# Mutating a nanobody against a pyruvate dehydrogenase acetyltransferase

The starting design is a nanobody (VHH) facing the dihydrolipoyllysine-residue acetyltransferase component of a bacterial pyruvate dehydrogenase complex, possibly just one domain of it.

Target sequence: MKVEVLLPQWGMGMSEGTITSWLKKVGDRVQEDEPLAEIEAEKATQELESPAAGTLAEILVEEGQETKVRTVIAIIETD

Starting nanobody: QVQLQESGGGLVQAGGSLRLSCAASGSTSRLKFMGWYRQAPGKEREQVAGITRKGRSDYADSVKGRFTISRDNDTVYLQMNSLKPEDTAVYYCAAARTNWFGEEGEYDYWGQGTQVTVSS

Backbone model:
């Protein structure tokens, strides 16, 4: 089963964010709530946590690109 | 199998304060985001405030500086100060397993609502 990882909206006025660092690589096993990326938005940086346990199957958005909230940025393959 | 129960609503004079509480029960270990919506008569439901599990919060412009959201585990609070008649509404607690602000349809659980009435 595939779980889409979306760029999160951490504030009511947030329209976009920038992935400053991917903390995992395609093929890595991840747990639910495990940090996947650091995202900068609205003068703050926070860690995006995995929504599910599984394998990071795809990364769809590169570091440094301004990206709209709710854009699919990665795929987790779950059991 | 999560239940949300609001309390703390009521009638208050303009300029007054109320503190709403929302307690989550059941299988709550995966609740990451909790927040408050309100719906006044004849208006669409609007998001008032929200808070992530790590404490990141935000507010609607209409309540910034007057309302404070806080969270203690599976209980979220909304401290409402300097209340105005336009704050009159049914206030709903909402929760999600995602750790972010969503649109109304993205919340997994909703409370039944608590009435707040602010008289002039």
């Amino acid at each position: 089963m595939k779980v889409e990882v979306l760029l999160p909206q951490w504030g009511m006025g947030m329209s976009e964010g920038t992935i400053t660092s991917w903390l995992k690589k395609v093929g890595d096993r991840v747990q639910e709530d495990e940090p996947l990326a650091e995202i900068e938005a609205e003068k703050a940086t926070q860690e995006l946590e995995s929504p599910a346990a599984g394998t990071l199957a795809e990364i769809l958005v590169e570091e440094g690109q301004e990206t709209k909230v709710r854009t699919v940025i990665a795929i987790i393959e779950t059991d | 199998q999560v239940q949300l129960q609001e309390s703390g609503g009521g009638l208050v004079q303009a300029g007054g304060s109320l503190r709403l509480s929302c307690a989550a029960s059941g299988s709550t270990s995966r609740l990451k985001f909790m927040g408050w919506y309100r719906q006044a008569p004849g208006k669409e439901r609007e998001q008032v405030a929200g808070i992530t599990r790590k404490g990141r919060s935000d507010y609607a412009d209409s309540v910034k500086g007057r309302f404070t959201i806080s969270r203690d585990n599976d209980t979220v609070y909304l401290q409402m100060n300097s209340l105005k008649p336009e704050d009159t509404a049914v206030y709903y607690c909402a929760a999600a397993r995602t750790n972010w602000f969503g649109e109304e349809g993205e919340y997994d659980y909703w409370g039944q609502g608590t009435q707040v009435t602010v008289s002039s």

Residues are numbered sequentially along each chain, with no antibody numbering scheme. All structures and outcomes here are computed predictions, untested by experiment.

The nanobody sits over a target loop running from P8 to M12. In CDR3, W100 packs against target L6, P8 and Q9. F101 lies along target Q9, W10, G11 and M12, and forms backbone hydrogen bonds with Q9 and R70. In CDR2, R56 rests on target W10 and Q46, while D58 touches target G11 and M12 and hydrogen-bonds to the M12 backbone. Framework Q47 also meets that methionine.

Salt bridges surround this patch, linking binder K32 to target E32 and D33, binder K54 to target E49, and binder E106 to target R70. Each step mutates the nanobody and is compared with the working design, the best one so far.

## Step 1: E103->Y and E106->R

With E103->Y and E106->R in CDR3, the variant scores below the starting design and is discarded. Before, E106 pairs with target R70 and E103 grazes it. The model cannot place the variant reliably, so its contacts are unknown. Removing both acids and adding a positive charge near an arginine is a plausible cause.

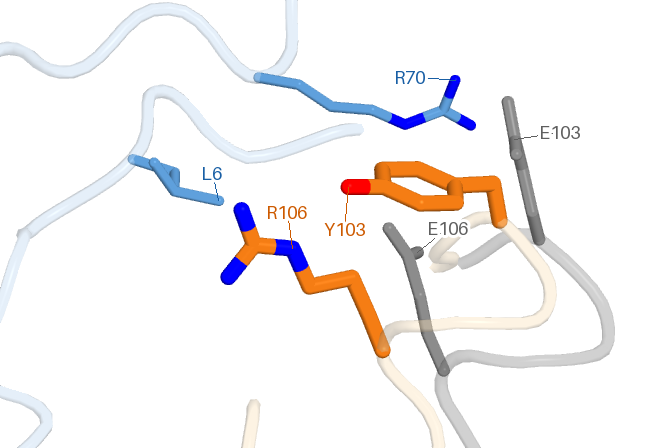
E103->Y and E106->R near target L6 and R70, with old side chains in gray, new ones in orange and target residues in blue. Here and below, any dashes link polar atoms that lie close in one sampled model; the text counts only contacts that most of the models share.

## Step 2: T98->R and W100->F

The CDR3 pair T98->R and W100->F comes out ahead in the prediction. Position 98 has no consistent target contact before or after. F100 keeps the tryptophan's packing on target L6, P8 and Q9 and also reaches R70, although F101 loses its backbone hydrogen bond to R70. The smaller ring may fit more easily, but either mutation could be responsible. Both enter the working design.

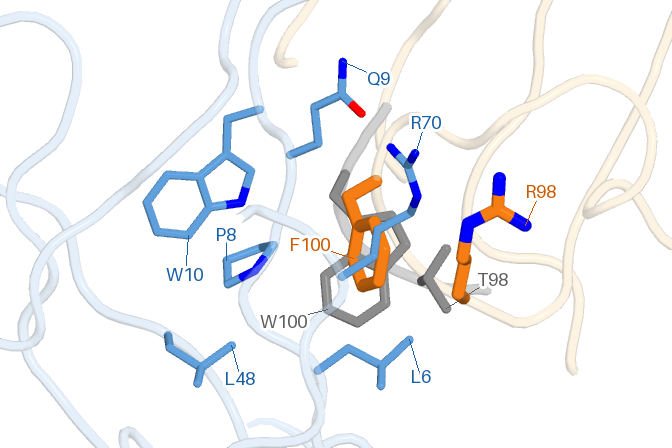
W100->F and T98->R beside target L6, P8, Q9, W10 and R70.

## Step 3: R56->D and D58->P

Making R56->D and D58->P in CDR2 is predicted to destabilize the complex severely, and neither is kept. No dependable binding position emerges. Aspartate is probably too short to cover target W10 and Q46 as R56 does. Proline cannot reproduce the hydrogen bond from D58 to the target M12 backbone, and it constrains the binder's own backbone.

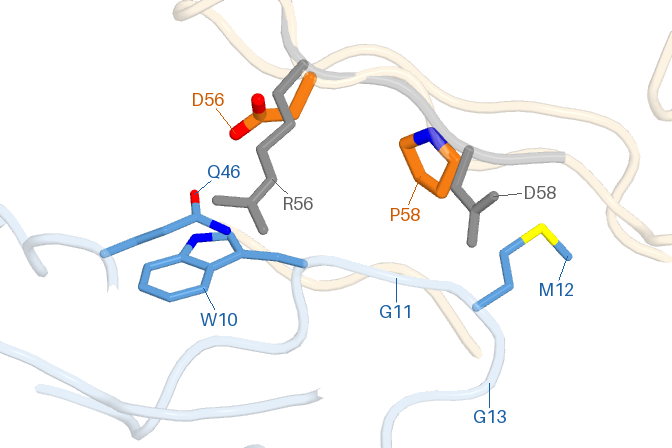
D58->P and R56->D laid onto the earlier design's pose, near target W10, G11, M12, G13 and Q46.

## Step 4: L31->I and E103->R

L31->I in CDR1 and E103->R in CDR3 score about level with the working design, which stays unchanged. Position 31 holds no lasting contact either way. E103, which in the working design forms a salt bridge with target R70, becomes a like charge packed against it. Meanwhile F101 regains its backbone hydrogen bond to R70, perhaps offsetting the loss. Arginines can also stack their flat ends despite their charge.

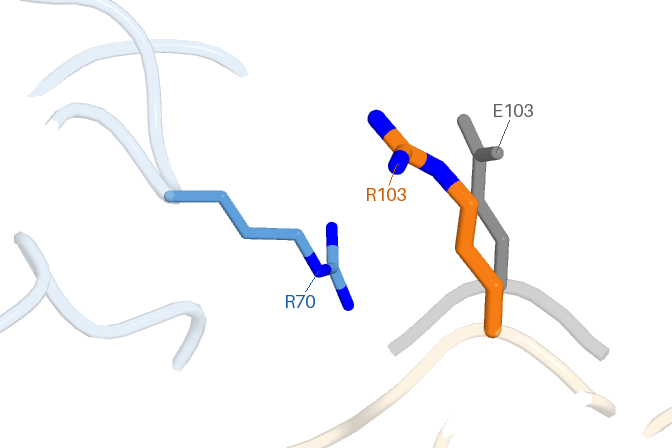
E103->R next to target R70.

## Step 5: Y59->G, F100->M and E103->R

The modelled interaction gets stronger with Y59->G, F100->M and E103->R, and all three are carried forward. Position 59, in CDR2, only brushes target M12 in either form, but neighbouring A60 now packs on it. M100 retains target L6, P8 and Q9 while releasing R70. R103 again trades the salt bridge for a like charge near R70, and the F101 hydrogen bond to R70 returns.

Since E103->R brought no gain in step 4, the benefit may come from the other mutations. Glycine might let A60 approach, and flexible methionine might mould to the target better than a ring.

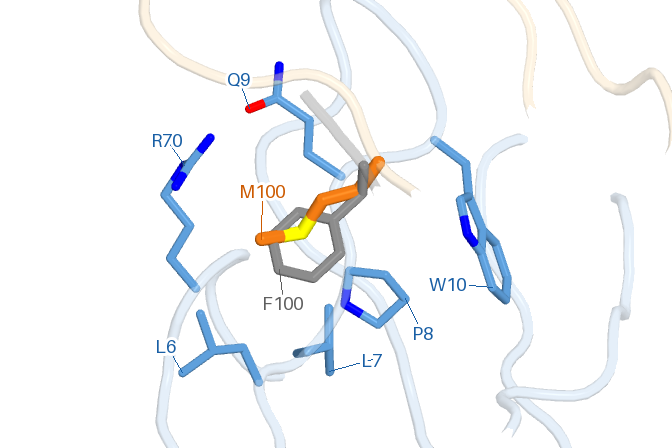
F100->M against target L6, L7, P8, Q9, W10 and R70.

## Step 6: R56->F and M100->F

Carrying R56->F and M100->F, the nanobody is expected to be a weaker binder, so it is set aside. F56 preserves packing on target W10 and Q46 but gives up the arginine's salt bridge to E42 and hydrogen bond to Q46. F100 touches target L6, P8 and Q9, just as methionine does. The cost could lie in the lost polar contacts or in the stiffer side chain at 100.

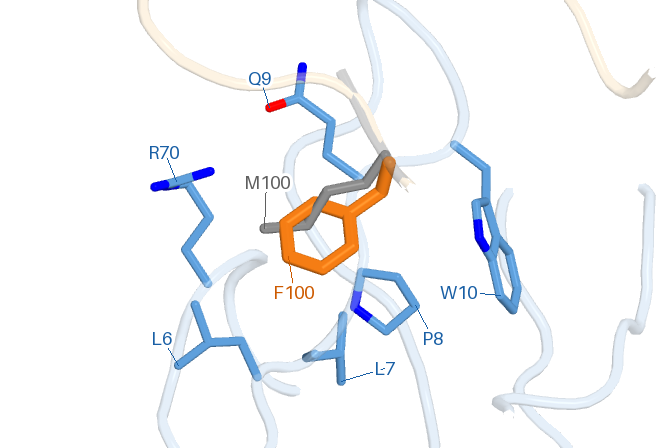
M100->F against target L6, L7, P8, Q9, W10 and R70.

## Step 7: R56->F and G102->Q

Together, R56->F and G102->Q score above the working design and become part of it. F56 again covers target W10 and Q46 without the arginine's polar bonds. Position 102, in CDR3, only skims target R70 before and after. Elsewhere, binder R53 gains packing on target D33 and a salt bridge to E49, M100 reaches R70, and E106 loses its salt bridge to R70.

The polar bonds of R56 therefore look dispensable. The contrast with step 6 suggests that M100->F hurts, that G102->Q helps, or both.

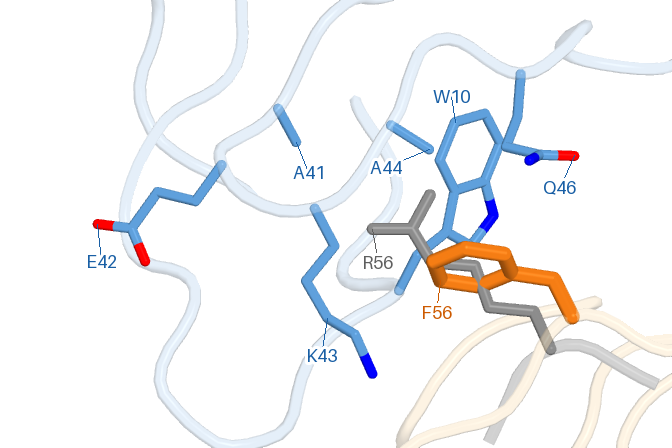
R56->F near target W10, E42, K43, A44 and Q46.

## Step 8: M100->Y and Q102->G

M100->Y with Q102->G falls far behind in the prediction and is dropped. M100 had been packing on target P8, Q9 and R70, with Q102 at the edge of R70. The variant has no trustworthy placement to inspect. Tyrosine may be too rigid or polar here, and glycine may loosen CDR3, though earlier designs dock with G102.

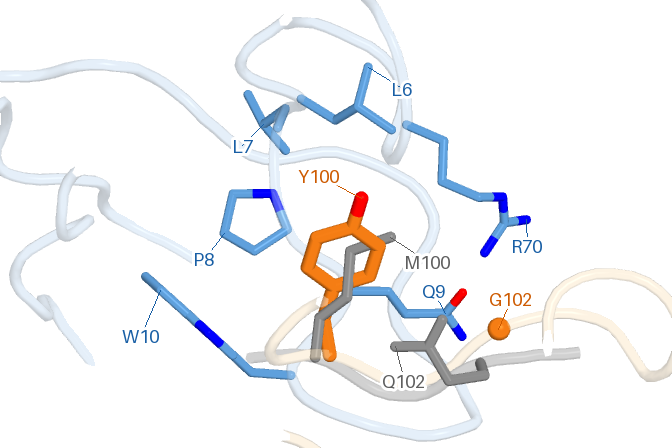
M100->Y and Q102->G near target L6, P8, Q9, W10 and R70.

## Step 9: F56->G, S57->Y and R98->L

After F56->G, S57->Y and R98->L, the modelled interaction gets much weaker, and the working design stands. Glycine has no side chain to cover target W10 and Q46, and Y57, like the serine, finds no regular partner. R98 packs on target L6 in the working design, whereas leucine hardly reaches it. Binder R53 also loses its salt bridge to target E49. Uncovering W10 is probably costly, but it is not tested alone.

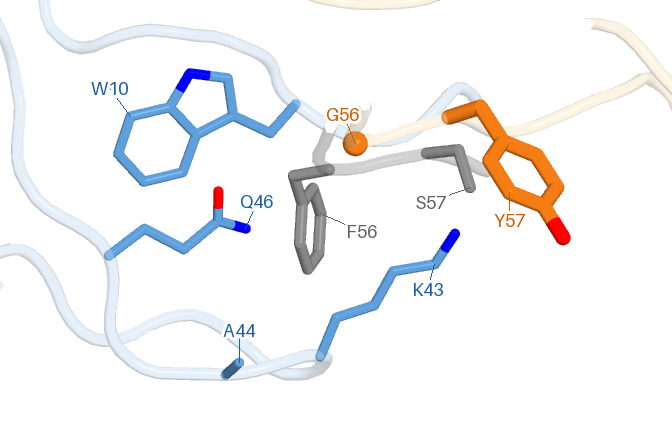
F56->G and S57->Y near target W10, K43, A44 and Q46.

## Step 10: R98->G, F101->M and E106->R

The CDR3 mutations R98->G, F101->M and E106->R score far below the working design and are not adopted. The model finds no convincing arrangement. Glycine removes the side chain that meets target L6, methionine replaces the flat ring lying along target Q9 to M12, and R106 adds positive charge near target R70. Any of these could contribute.

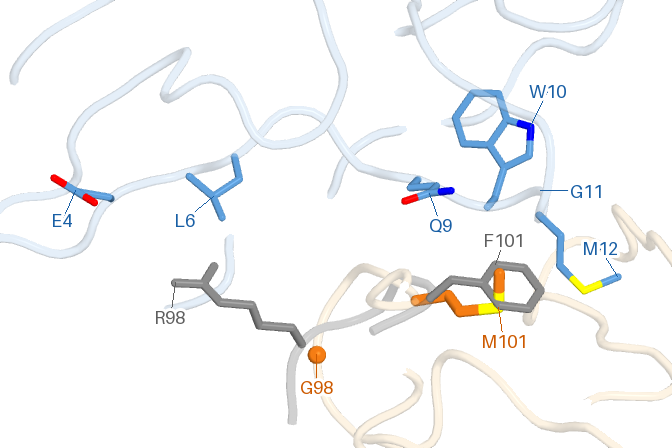
F101->M and R98->G near target E4, L6, Q9, W10, G11 and M12.

## Step 11: K32->Y and K54->Y

Introducing K32->Y in CDR1 and K54->Y in CDR2 is predicted to destabilize the complex greatly, so the lysines stay. Binder K32 pairs with target E32 and D33, and binder K54 with target E49. Neutral tyrosines cannot form these salt bridges, and the variant's position becomes uncertain. This acidic patch appears to need positive partners.

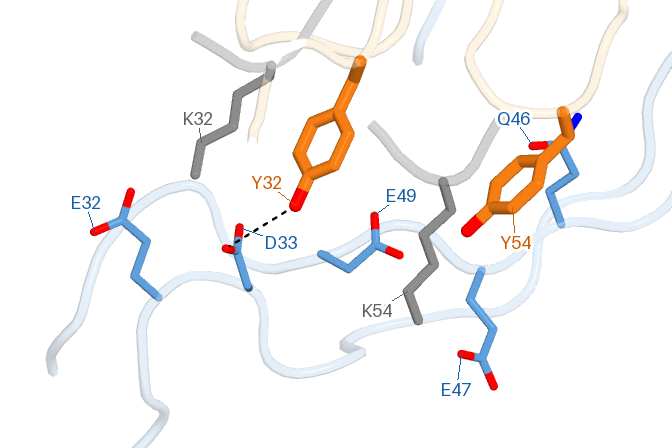
K32->Y and K54->Y near target E32, D33, Q46, E47 and E49.

## Step 12: T52->L and R98->L

With T52->L in CDR2 and R98->L in CDR3, the design is expected to be a much weaker binder and is rejected. L52 packs on target W10, which threonine only grazes, and E106 recovers its salt bridge to target R70. However, position 98 leaves target L6, R53 stops packing on target D33, and A60 leaves target M12. The added bulk at 52 may shift the nanobody, or leucine may lack the reach needed at 98.

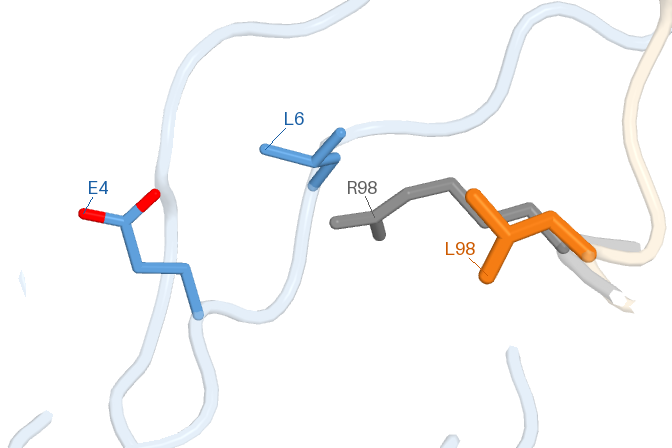
R98->L near target E4 and L6.

## Step 13: S57->Y and F101->I

S57->Y and F101->I come out far behind in the prediction, and neither is retained. The variant cannot be docked with any certainty. S57 has no stable target contact to lose, so suspicion falls on 101, where branched isoleucine may fit poorly along target Q9 to M12. Yet S57->Y also features in the large drop of step 9, so it cannot be cleared.

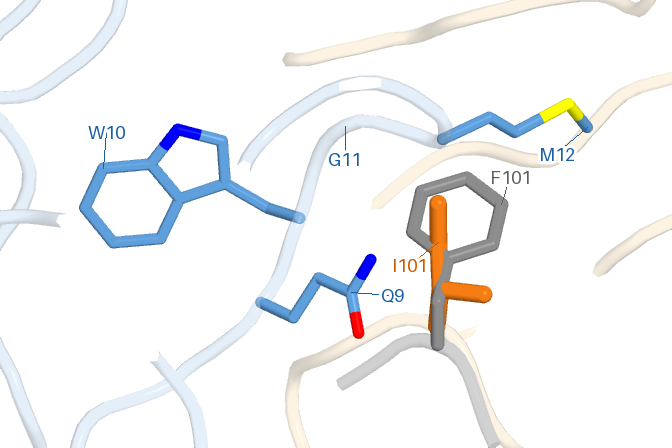
F101->I beside target Q9, W10, G11 and M12.

## Step 14: D58->Y and R103->S

Under D58->Y and R103->S the modelled interaction weakens sharply, leaving the working design as it is. No reliable complex is found. Tyrosine may crowd target G11 and M12, where compact D58 hydrogen-bonds to the backbone, while serine is probably too short to pack on target R70. As in step 3, replacing D58 accompanies a large loss, though never on its own.

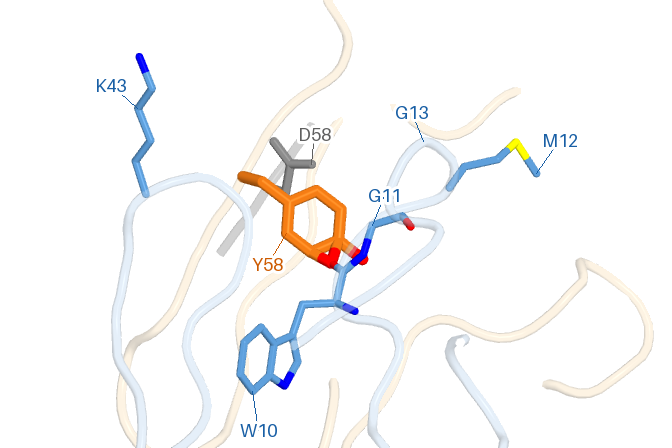
D58->Y near target W10, G11, M12, G13 and K43.

## Step 15: F56->R, R98->T and R103->E

Restoring starting residues through F56->R, R98->T and R103->E scores below the working design, so the reversal is not kept. R56 hydrogen-bonds to target Q46 again and E106 pairs with target R70. But T98 loses target L6, E103 scarcely meets R70, and binder R53 lets go of target D33 and E49. The recovered polar bonds apparently do not make up for these losses.

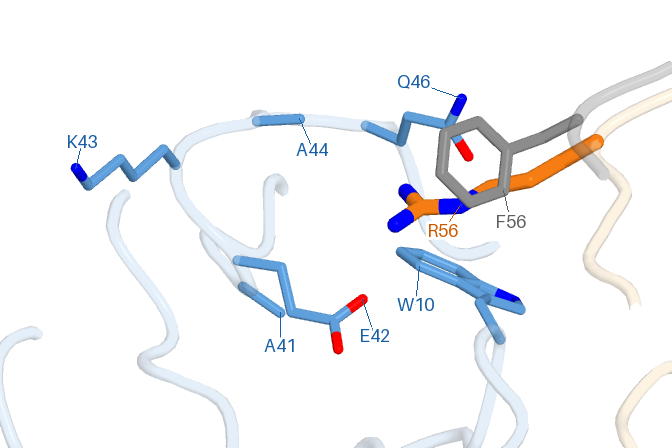
F56->R near target W10, E42, K43, A44 and Q46.

## Step 16: R98->T and F101->H

The nanobody with R98->T and F101->H is expected to be a weaker binder and is not carried forward. H101 keeps the phenylalanine's packing and backbone bonds, and adds a hydrogen bond to the target W10 backbone. T52 gains packing on W10, and E106 pairs with target R70. Against that, T98 loses target L6 and R103 stops packing on R70.

The drop is milder than in the variants with methionine or isoleucine at 101, hinting that a flat ring suits the site, although the accompanying mutations differ.

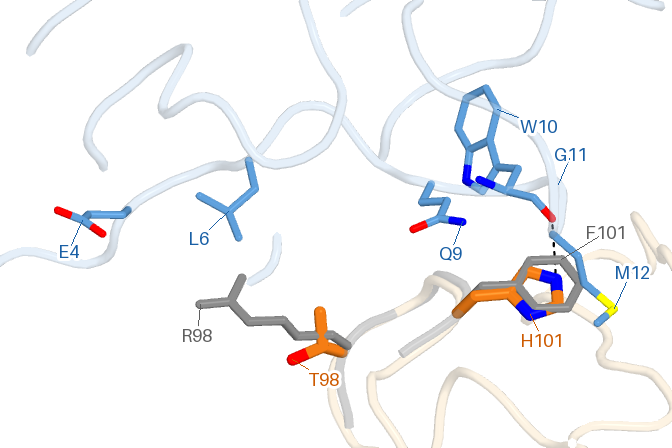
F101->H and R98->T near target E4, L6, Q9, W10, G11 and M12.

## The resulting design

The best design overall is the one from step 7, which differs from the start by R56->F, Y59->G, T98->R, W100->M, G102->Q and E103->R. It scores far above the starting nanobody, and its interface is predicted with confidence.

Its sequence: QVQLQESGGGLVQAGGSLRLSCAASGSTSRLKFMGWYRQAPGKEREQVAGITRKGFSDGADSVKGRFTISRDNDTVYLQMNSLKPEDTAVYYCAAARRNMFQREGEYDYWGQGTQVTVSS

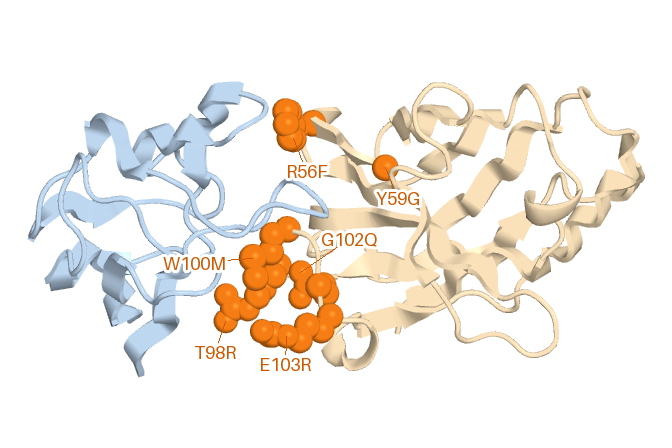
The whole final complex, with the target in pale blue, the binder in pale orange and side chains that differ from the start as orange spheres.

## What this target wants from a binder

Because mutations always come in groups, these preferences are inferences. The predictions favor close coverage of the target loop from P8 to M12. That means a flat ring at binder 101, preferably phenylalanine, with its backbone bonded to target Q9, and flexible methionine at 100. It also means a large side chain at 56 over target W10, where phenylalanine serves well, and compact D58 bonded to the target M12 backbone. Binder Q47 and A60 add packing on M12.

Around that core, the predictions favor positive side chains at binder 32, 53 and 54, facing target E32, D33 and E49. They also favor the long arginine at 98, which reaches target L6. Target R70 does not seem to need an acidic partner and tolerates R103 beside it. G59 and Q102 belong to improved designs, but their slight contacts do not explain why.

The predictions disfavor glycine or aspartate at 56, proline or tyrosine at 58, non-aromatic residues at 101, shorter side chains at 98 and tyrosines in place of the interface lysines. Y57, Y100 and R106 also appear only in variants that fall behind. An added contact is no guarantee of progress, since several variants gain one and still score lower.